# Substitutions in a nanobody against a bacterial PC4-domain protein

The target is a bacterial protein containing a transcriptional coactivator p15 (PC4) C-terminal domain. The site spans several β-strands and adjoining loops, with a mixture of hydrophobic, polar and charged side chains.

Target sequence: MMNNTATKHEFACNAGKVTEYEVKKHIDTVMVGFRGFSKEVSIVKWNDKNPVFDIRAWRVSDRDGLQYPLRGITFSKEEFIKLREILNSIDVNCIDEYI

Starting nanobody (VHH) sequence: QWQLVESGGGLVQAGGSLRLSCTASGFTYRIEEMGWYRQTAGNEREWVAFINTRGDTDYADSVKGRFTISRDNAKNTVYLQMNSLKPEDTAVYYCAALTRYRPSQPLIRRFYWGQGTPVTVSS

A model of the two together, with the target as the first chain:
């Protein structure tokens, strides 16, 4: 029998607090791939640390139905403000020659 | 309470066709992705086909060219048209949906599964 019991998102692990996460705020989705893949911009609390800005891929597993963080990077508030300035300075009409 | 209800399974001769359907109801959030998985006794569940809200599709190699997934957004229903069926297609077919989980947590997504509909392809 498939397990259709709703599972709580907040505890994707029991191995320790290093892998615990709580998404405090979902800012927006950069892209949605297939089979539960997405790239998100969020504010995330990792373990017992203060929430940080986070840009990361995520996978919703089709084996247990739970959402797992993949590769990504965190930013302090000051770093994220600087990132925003950098991204806003990009001339998107000029990037096609590199991509 | 959410539900995913599969129908359309049954017994069919090799080379024949079946059309499975899955109707979703009771979900709080719009379903972003729907698909089909299948399982034979003693084996892990195998992905078959997938469709998103824009109509983009993908298929497992073993069914490409024979199976077609489609969606009726007005009925919140997904279909799997299975043509040129082979005995190897015999399995329990499960509908799957991917949607947001709950409003009290930032927009976490989950897979949800139906109860399955058996398909038997006789030689």
């Amino acid at each position: 029998m498939m397990n259709n019991t709703a599972t709580k998102h907040e505890f994707a692990c029991n191995a320790g607090k290093v892998t615990e996460y709580e998404v405090k705020k979902h800012i927006d989705t950069v892209m949605v791939g297939f089979r539960g893949f997405s790239k998100e911009v969020s504010i995330v609390k990792w373990n017992d640390k203060n929430p940080v800005f986070d840009i990361r891929a995520w996978r919703v597993s089709d084996r247990d139905g739970l959402q797992y963080p993949l590769r990504g990077i965190t930013f302090s508030k000051e770093e994220f403000i600087k990132l925003r300035e950098i991204l806003n300075s990009i001339d998107v009409n000029c990037i096609d020659e590199y991509i | 309470q959410w539900q995913l209800v599969e129908s359309g399974g049954g017994l069919v001769q090799a080379g024949g066709s079946l059309r499975l359907s899955c109707t979703a109801s009771g979900f709080t959030y719009r379903i972003e992705e729907m698909g089909w998985y299948r399982q034979t006794a003693g084996n892990e569940r195998e992905w078959v086909a997938f469709i998103n809200t824009r109509g983009d599709t993908d298929y497992a190699d073993s069914v490409k060219g024979r199976f077609t997934i489609s969606r009726d957004n007005a009925k919140n229903t997904v279909y799997l048209q299975m043509n040129s069926l082979k005995p190897e297609d015999t399995a329990v077919y499960y509908c799957a949906a991917l949607t947001r989980y709950r409003p009290s947590q930032p927009l976490i997504r989950r897979f949800y599964w139906g109860q399955g509909t058996p398909v038997t392809v006789s030689s």

All structures and outcomes below come from a structural model and are plausible predictions that no experiment has checked. Residues are numbered sequentially along each chain, not by an antibody scheme. Every substitution is in the nanobody, and each variant is built from, and compared with, the best design so far.

## 1. Arg109→Asp/Arg110→Phe

Predicted binding is weaker with Arg109→Asp/Arg110→Phe, which replaces two positive CDR3 side chains with an acid and an aromatic ring. Neither this variant nor the starting design is placed reliably on the target, so contacts cannot explain the difference. The starting design is retained.

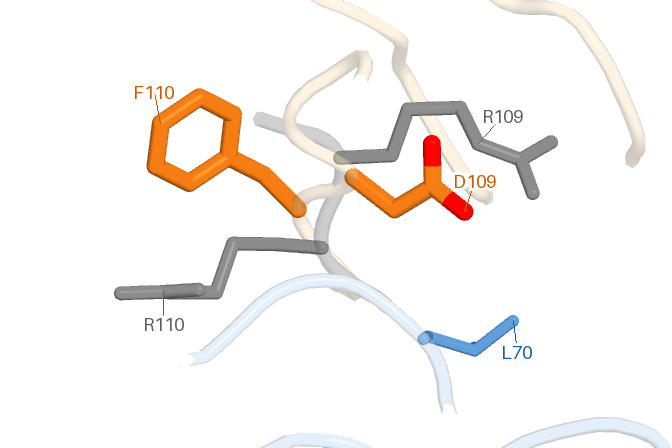
Arg109→Asp/Arg110→Phe near target Leu70, with the earlier binder overlaid on the variant's pose; old side chains are gray, new ones orange and target residues blue. Here and below, any dashes link polar atoms that lie close in one sampled model; a bond that most other predictions lack is treated as absent in the text.

## 2. Pro103→Glu/Phe111→Leu

With Pro103→Glu/Phe111→Leu in CDR3, computed binding goes up sharply, and both substitutions are carried forward. The nanobody now adopts a defined pose, in which its Leu111 rests against target Gly65 and forms a main-chain hydrogen bond with it. Glu103 makes no consistent contact. A smaller side chain at 111 may let the backbones meet, or removing the proline may free the loop; the two effects are not separated.

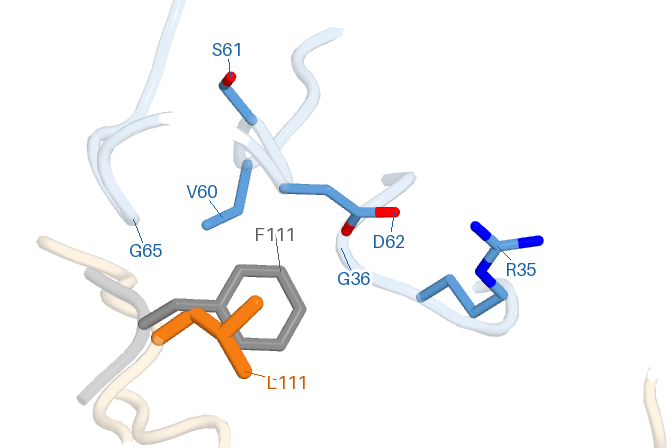
Phe111→Leu beside target Val60, Asp62 and Gly65.

## 3. Thr57→Asp

Thr57→Asp in CDR2 leaves predicted binding about the same and is not kept. Either residue only grazes target Phe34, so the added charge seems to have little to act on.

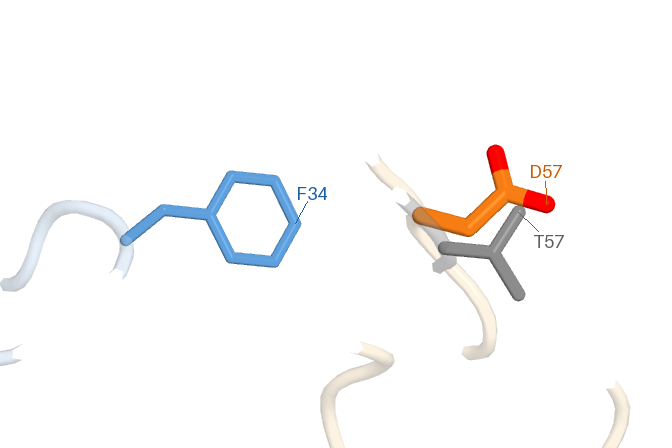
Thr57→Asp beside target Phe34.

## 4. Arg110→Lys

Arg110→Lys in CDR3 comes out level in the prediction, and arginine stays. The arginine lies against target Leu66, whereas lysine only brushes Val60, Gly65 and Leu66. A new contact between nanobody Pro106 and target His26 may offset the looser fit.

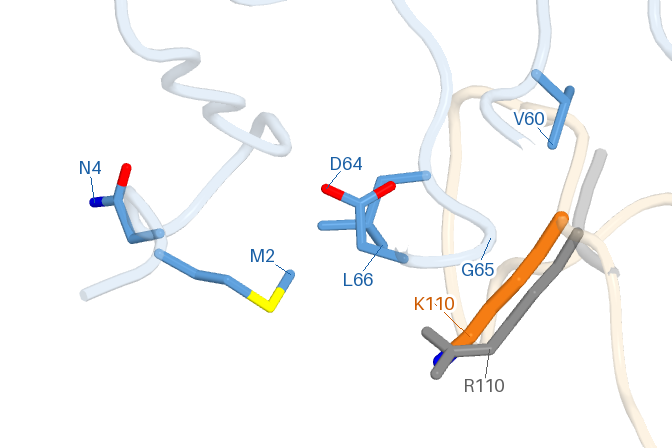
Arg110→Lys among target Val60, Gly65 and Leu66.

## 5. Phe50→Glu/Asn52→Met/Leu98→Val

Phe50→Glu/Asn52→Met/Leu98→Val is predicted to destabilize the complex severely and is discarded. Beforehand, Phe50 and Asn52 of CDR2 both meet target Phe34, Phe50 also touches Arg35, and Leu98 of CDR3 sits against target Gly36 and Val60. The variant has no dependable pose. Putting a carboxylate where an aromatic ring covered Phe34 is a plausible cause, although the other two changes may contribute.

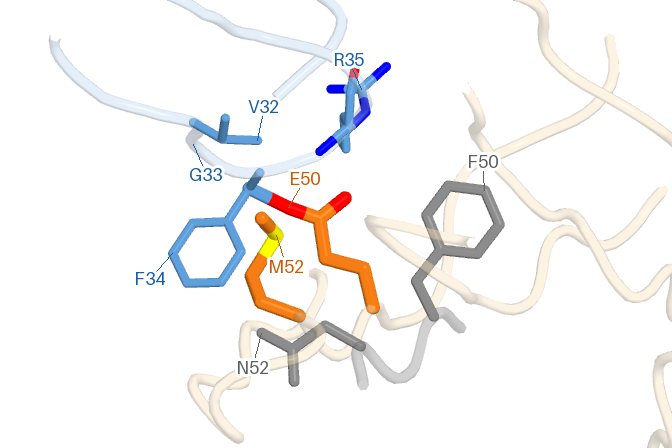
Phe50→Glu/Asn52→Met facing target Val32, Phe34 and Arg35.

## 6. Glu33→Ile

Glu33→Ile in CDR1 comes out ahead in the prediction and joins the best design so far. Glutamate touches target Phe34 and hydrogen-bonds to the Arg35 backbone. Isoleucine keeps only the Phe34 contact, which suggests that a nonpolar neighbor for this ring is worth more than the hydrogen bond.

The pose also shifts, so the gain may not be purely local. Nanobody Leu107 now reaches target Gln67, and Ile108 reaches target His26 and Glu40. Meanwhile nanobody Asp56 leaves Phe34, and Arg100 loses its hydrogen bond to target Thr29 and its salt bridge with Glu40.

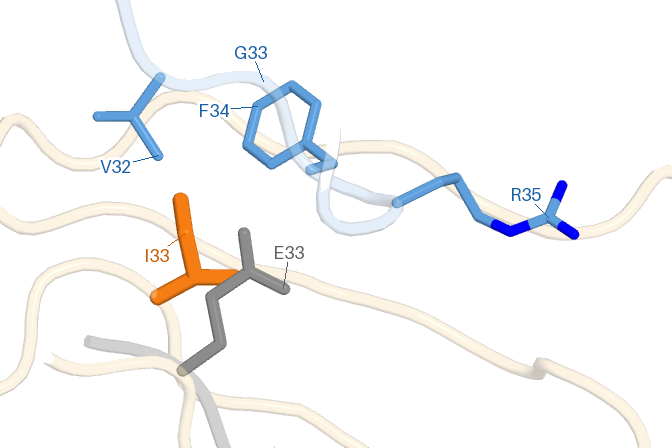
Glu33→Ile beside target Val32, Gly33, Phe34 and Arg35.

## 7. Asp58→Leu

Computed binding goes down with Asp58→Leu in CDR2, so aspartate is retained. Aspartate contacts target Phe34, and leucine extends that contact to Arg35. Elsewhere, nanobody Glu32 meets target Val32, while Leu107 parts from target Gln67. The contacts do not clearly explain the decline, though an acid may suit the positive surroundings of Arg35 better.

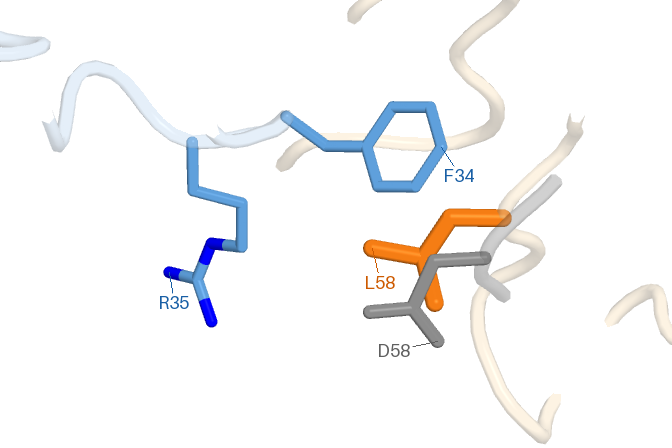
Asp58→Leu beside target Phe34 and Arg35.

## 8. Tyr101→Trp/Arg102→Tyr/Pro106→Ala

Predicted binding is stronger with Tyr101→Trp/Arg102→Tyr/Pro106→Ala, and all three CDR3 substitutions are carried forward. Arg102 has no lasting partner, whereas tyrosine both lies against target His26 and hydrogen-bonds to it, as a ring bearing a hydroxyl can. Ala106 settles onto target Val23, which proline only skims. Position 101 makes no stable contact with either side chain.

Nanobody Gln105 also gains packing against target Lys25 and a main-chain hydrogen bond with His26, and Arg100 regains target Thr29. The contacts that nanobody Leu107 and Ile108 acquired in variant 6 are lost. The loop appears to fit better along the His26 strand, but no single substitution can be credited.

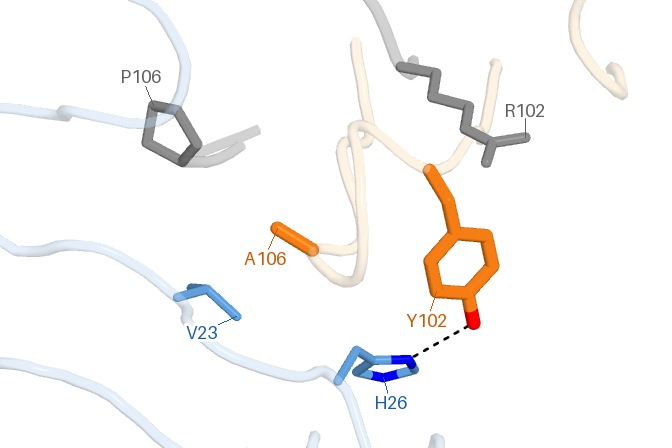
Arg102→Tyr/Pro106→Ala near target Val23 and His26, with the earlier binder overlaid on the variant's pose.

## 9. Ala106→Ile

Ala106→Ile makes the nanobody less likely to bind, by the model, and is dropped. Isoleucine keeps the contact with target Val23 and adds one with Ala6, so lost contacts do not account for the result. A bulky, β-branched residue may suit this part of CDR3 less well than alanine.

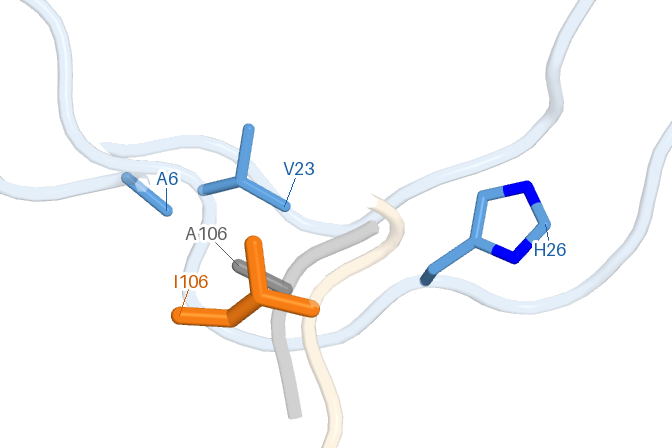
Ala106→Ile among target Ala6, Val23 and His26.

## 10. Tyr102→Gln/Ala106→Phe/Ile108→Ser

Tyr102→Gln/Ala106→Phe/Ile108→Ser falls far behind in the prediction and is not kept. Gln102 retains neither of tyrosine's interactions with target His26, and Phe106 meets target Thr5 instead of Val23. Position 108 remains peripheral. Nanobody Arg109 also turns from target Gly36, Ser38 and Val60 toward Thr29 and Glu40. Loosening the hold on His26 and Val23 probably costs more than the new salt bridge with Glu40 returns.

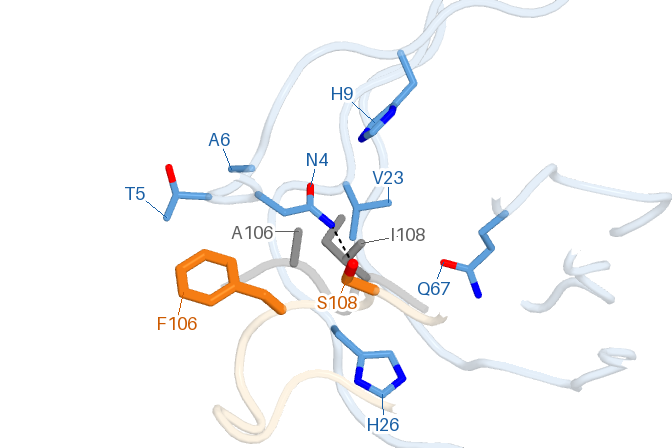
Ala106→Phe/Ile108→Ser near target Thr5, Val23, His26 and Gln67.

## 11. Glu103→Tyr/Arg109→Lys/Leu111→Asn

Computed binding drops steeply with Glu103→Tyr/Arg109→Lys/Leu111→Asn, and the variant is set aside. Its placement on the target is uncertain. In the best design so far, the Arg109 side chain hydrogen-bonds to target Ser38 and the Gly36 backbone and lies against Val60, while its main chain bonds to Gln67. Lysine keeps the charge but lacks the branched guanidinium group suited to such bridging. The changes at Leu111, which pairs with target Gly65, and Glu103, which grazes target Thr7, may also matter.

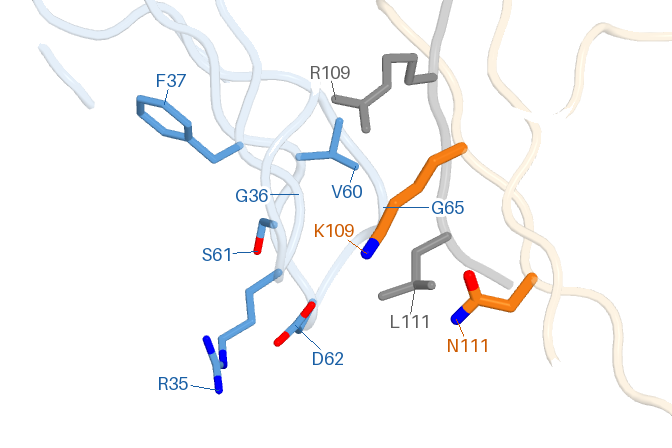
Arg109→Lys/Leu111→Asn near target Gly36, Val60 and Gly65.

## 12. Leu107→Arg/Arg109→Tyr/Arg110→Ile

Leu107→Arg/Arg109→Tyr/Arg110→Ile gives much weaker predicted binding and is rejected. It replaces three contacting CDR3 residues: Leu107 on target His26, Arg109 with its hydrogen-bond network, and Arg110 on target Leu66. No reliable pose remains, and the loss cannot be apportioned among them.

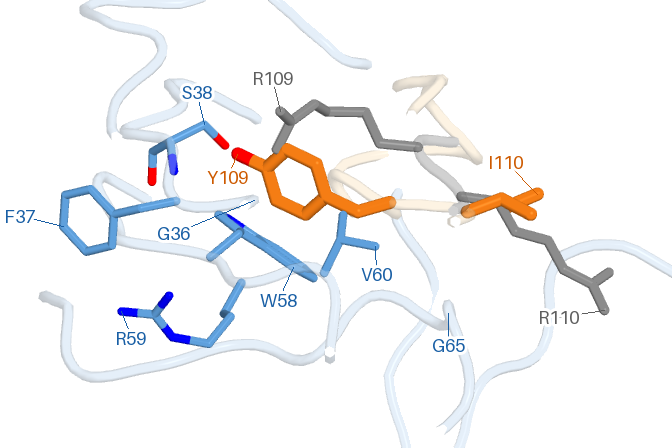
Arg109→Tyr/Arg110→Ile near target Gly36, Ser38 and Val60, with the variant overlaid on the earlier pose.

## 13. Asp58→Leu

Applied to the design from variant 8, Asp58→Leu is predicted to destabilize the complex greatly, and aspartate again stays. Both residues touch target Phe34, but CDR3 loses hydrogen bonds from Arg100 to target Thr29 and from Arg109 to target Gly36 and Gln67. This suggests that a change in CDR2 can disturb how the rest of the nanobody sits.

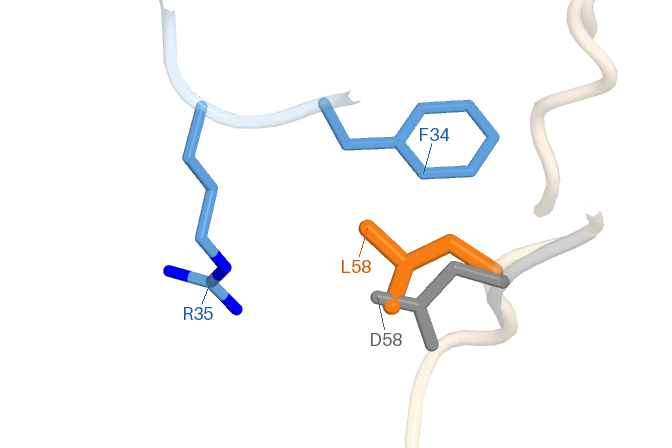
Asp58→Leu near target Phe34 and Arg35, with the earlier binder overlaid on the variant's pose.

## 14. Phe50→Tyr

Computed binding is essentially unchanged by Phe50→Tyr, which is not adopted. Both CDR2 rings rest against target Phe34 and Arg35. The aromatic surface appears to do the work, and the added hydroxyl finds no hydrogen bond to the target.

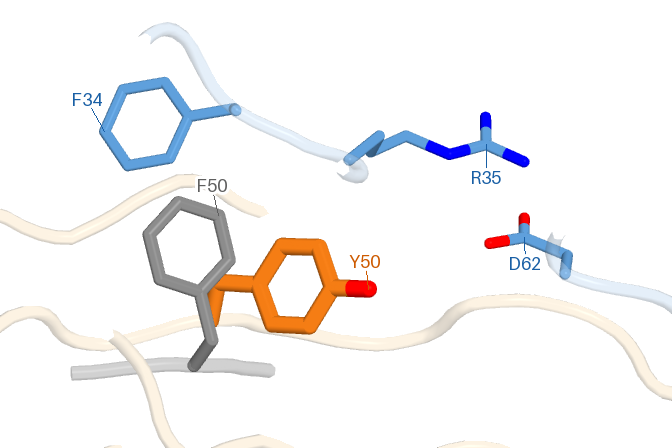
Phe50→Tyr beside target Phe34, Arg35 and Asp62.

## 15. Phe50→Ile/Arg109→Gln

By the model, Phe50→Ile/Arg109→Gln is far less likely to bind, and it goes no further. The pose becomes uncertain. Isoleucine removes the ring facing target Phe34 and Arg35, while glutamine is neutral and probably too short to link target Gly36 and Ser38 as arginine does. Either change could be responsible.

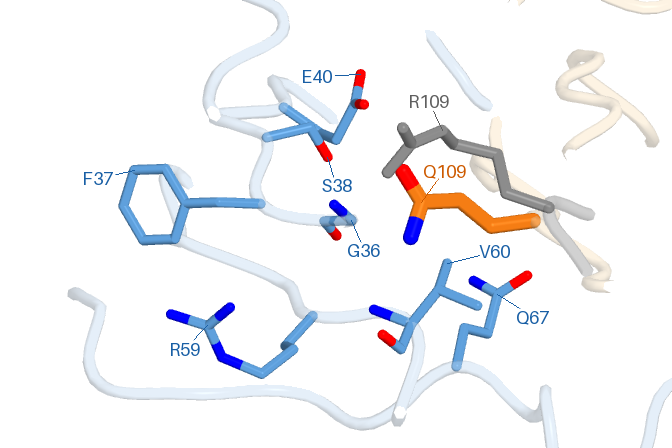
Arg109→Gln near target Gly36, Ser38, Val60 and Gln67, with the variant overlaid on the earlier pose.

## 16. Gln105→Glu

Gln105→Glu in CDR3 makes little difference to predicted binding, so glutamine remains. The hydrogen bond to target Lys25 becomes a salt bridge, and the packing there and the main-chain bond with His26 persist. Nanobody Arg109 trades target Gly36 and Val60 for Thr29 and Glu40, while Arg100 releases Thr29. These exchanges seem to cancel.

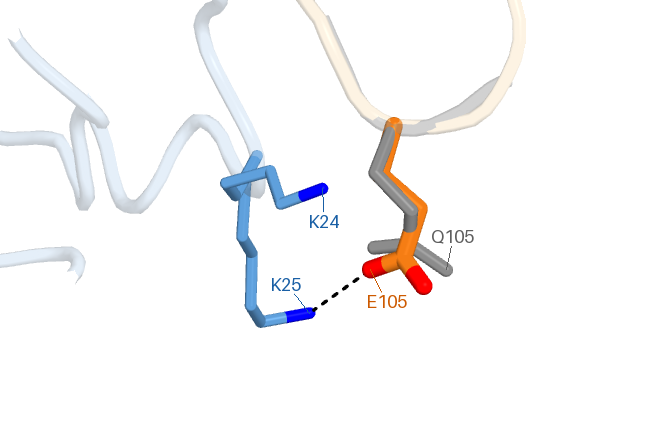
Gln105→Glu beside target Lys24 and Lys25.

## 17. Ala106→Leu/Ile108→Thr/Arg109→Leu

Ala106→Leu/Ile108→Thr/Arg109→Leu comes out far behind in the prediction and is discarded. Leu109 still touches target Val60 but keeps none of arginine's hydrogen bonds. Leu106 contacts target Ala6 and Val23, and Thr108 only brushes target Gln67. Nanobody Tyr102 also leaves target His26, and Gln105 loses its packing on target Lys25. Both the missing polar group at 109 and the extra bulk at 106 may contribute.

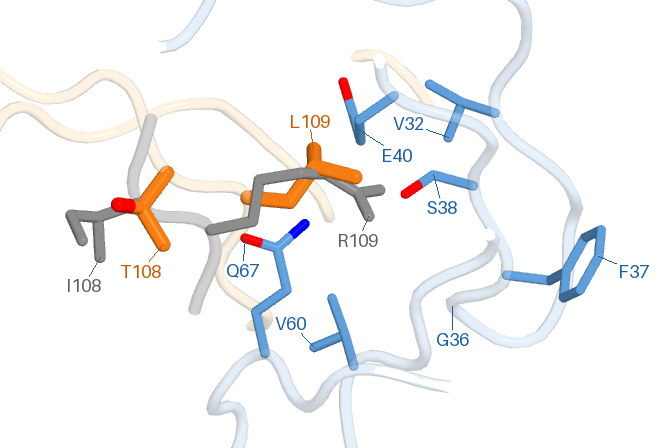
Ile108→Thr/Arg109→Leu near target Gly36, Ser38, Val60 and Gln67.

## 18. Glu103→Gln

With Glu103→Gln, computed binding holds steady, and glutamate is retained. Glutamate skims target Thr7, and glutamine skims Asn4 and Thr7. The charge at this peripheral CDR3 position appears unimportant.

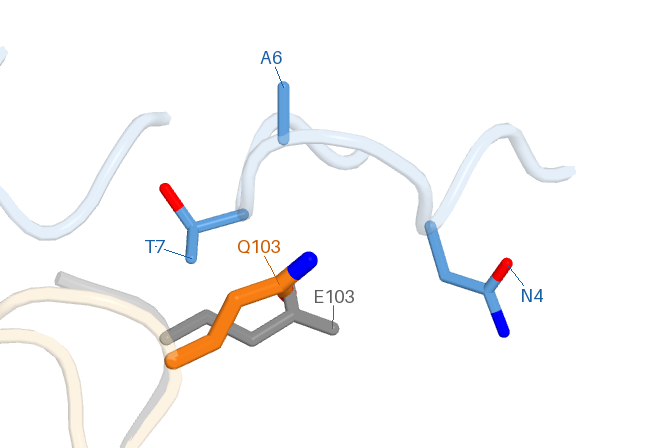
Glu103→Gln near target Asn4, Ala6 and Thr7.

## 19. Arg54→Asp/Gln105→Asp/Ala106→Pro

Predicted binding is weaker with Arg54→Asp/Gln105→Asp/Ala106→Pro, which is not carried forward. Position 54 in CDR2 has no regular partner before or after, and Pro106 still meets target Val23. Asp105, however, hydrogen-bonds to target Thr7 instead of Lys25 and His26, and nanobody Tyr102 loses His26 too. The shorter side chain at 105 or the rigid proline may draw the loop off that strand.

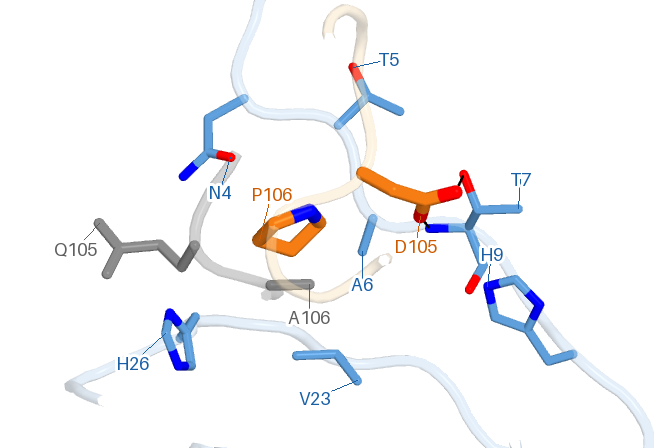
Gln105→Asp/Ala106→Pro near target Thr7, Val23 and His26, with the earlier binder overlaid on the variant's pose.

## The final design

The best design overall is variant 8, which carries Glu33→Ile/Tyr101→Trp/Arg102→Tyr/Pro103→Glu/Pro106→Ala/Phe111→Leu. Its predicted binding is far stronger than that of the starting design, and its interface is modelled with confidence.

Final sequence: QWQLVESGGGLVQAGGSLRLSCTASGFTYRIEIMGWYRQTAGNEREWVAFINTRGDTDYADSVKGRFTISRDNAKNTVYLQMNSLKPEDTAVYYCAALTRWYESQALIRRLYWGQGTPVTVSS

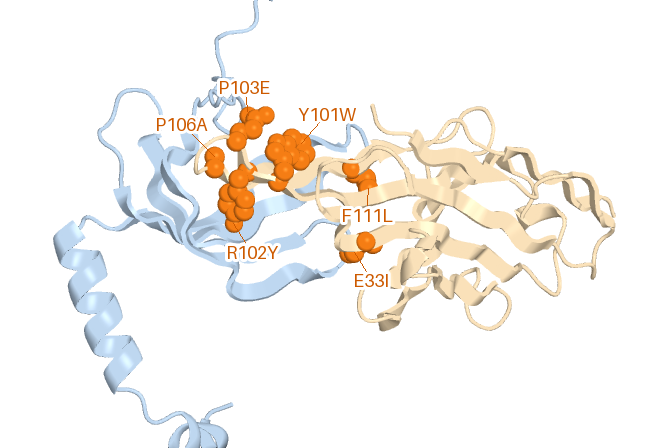
The whole final complex, with the target in pale blue, the nanobody in pale orange and side chains that differ from the start as orange spheres.

## What the predictions favor

Around target Phe34 and Arg35, the predictions favor an aromatic ring at nanobody position 50, either phenylalanine or tyrosine, and isoleucine over glutamate at 33. Hydrophobicity does not help everywhere in this patch, since aspartate outperforms leucine at 58 in both backgrounds.

CDR3 carries most of the remaining interface. Along target Val23 to His26, the favored arrangement has tyrosine at 102, glutamine or glutamate at 105, a small alanine at 106 and leucine at 107. Nanobody Arg109 links target Gly36, Ser38, Val60 and Gln67; every variant replacing it has weaker predicted binding, though none changes it alone. Position 110 accepts arginine or lysine, and Leu111 pairs its backbone with target Gly65. Framework residues Tyr37 and Trp113 meet the target's Asp62 loop, and framework Trp47 meets Arg35.

The tested changes at peripheral positions 57 and 103, made singly, gain nothing. The predictions argue against bulk at 106, leucine at 58, and combinations that remove the ring at 50 or 102 or the arginine at 109.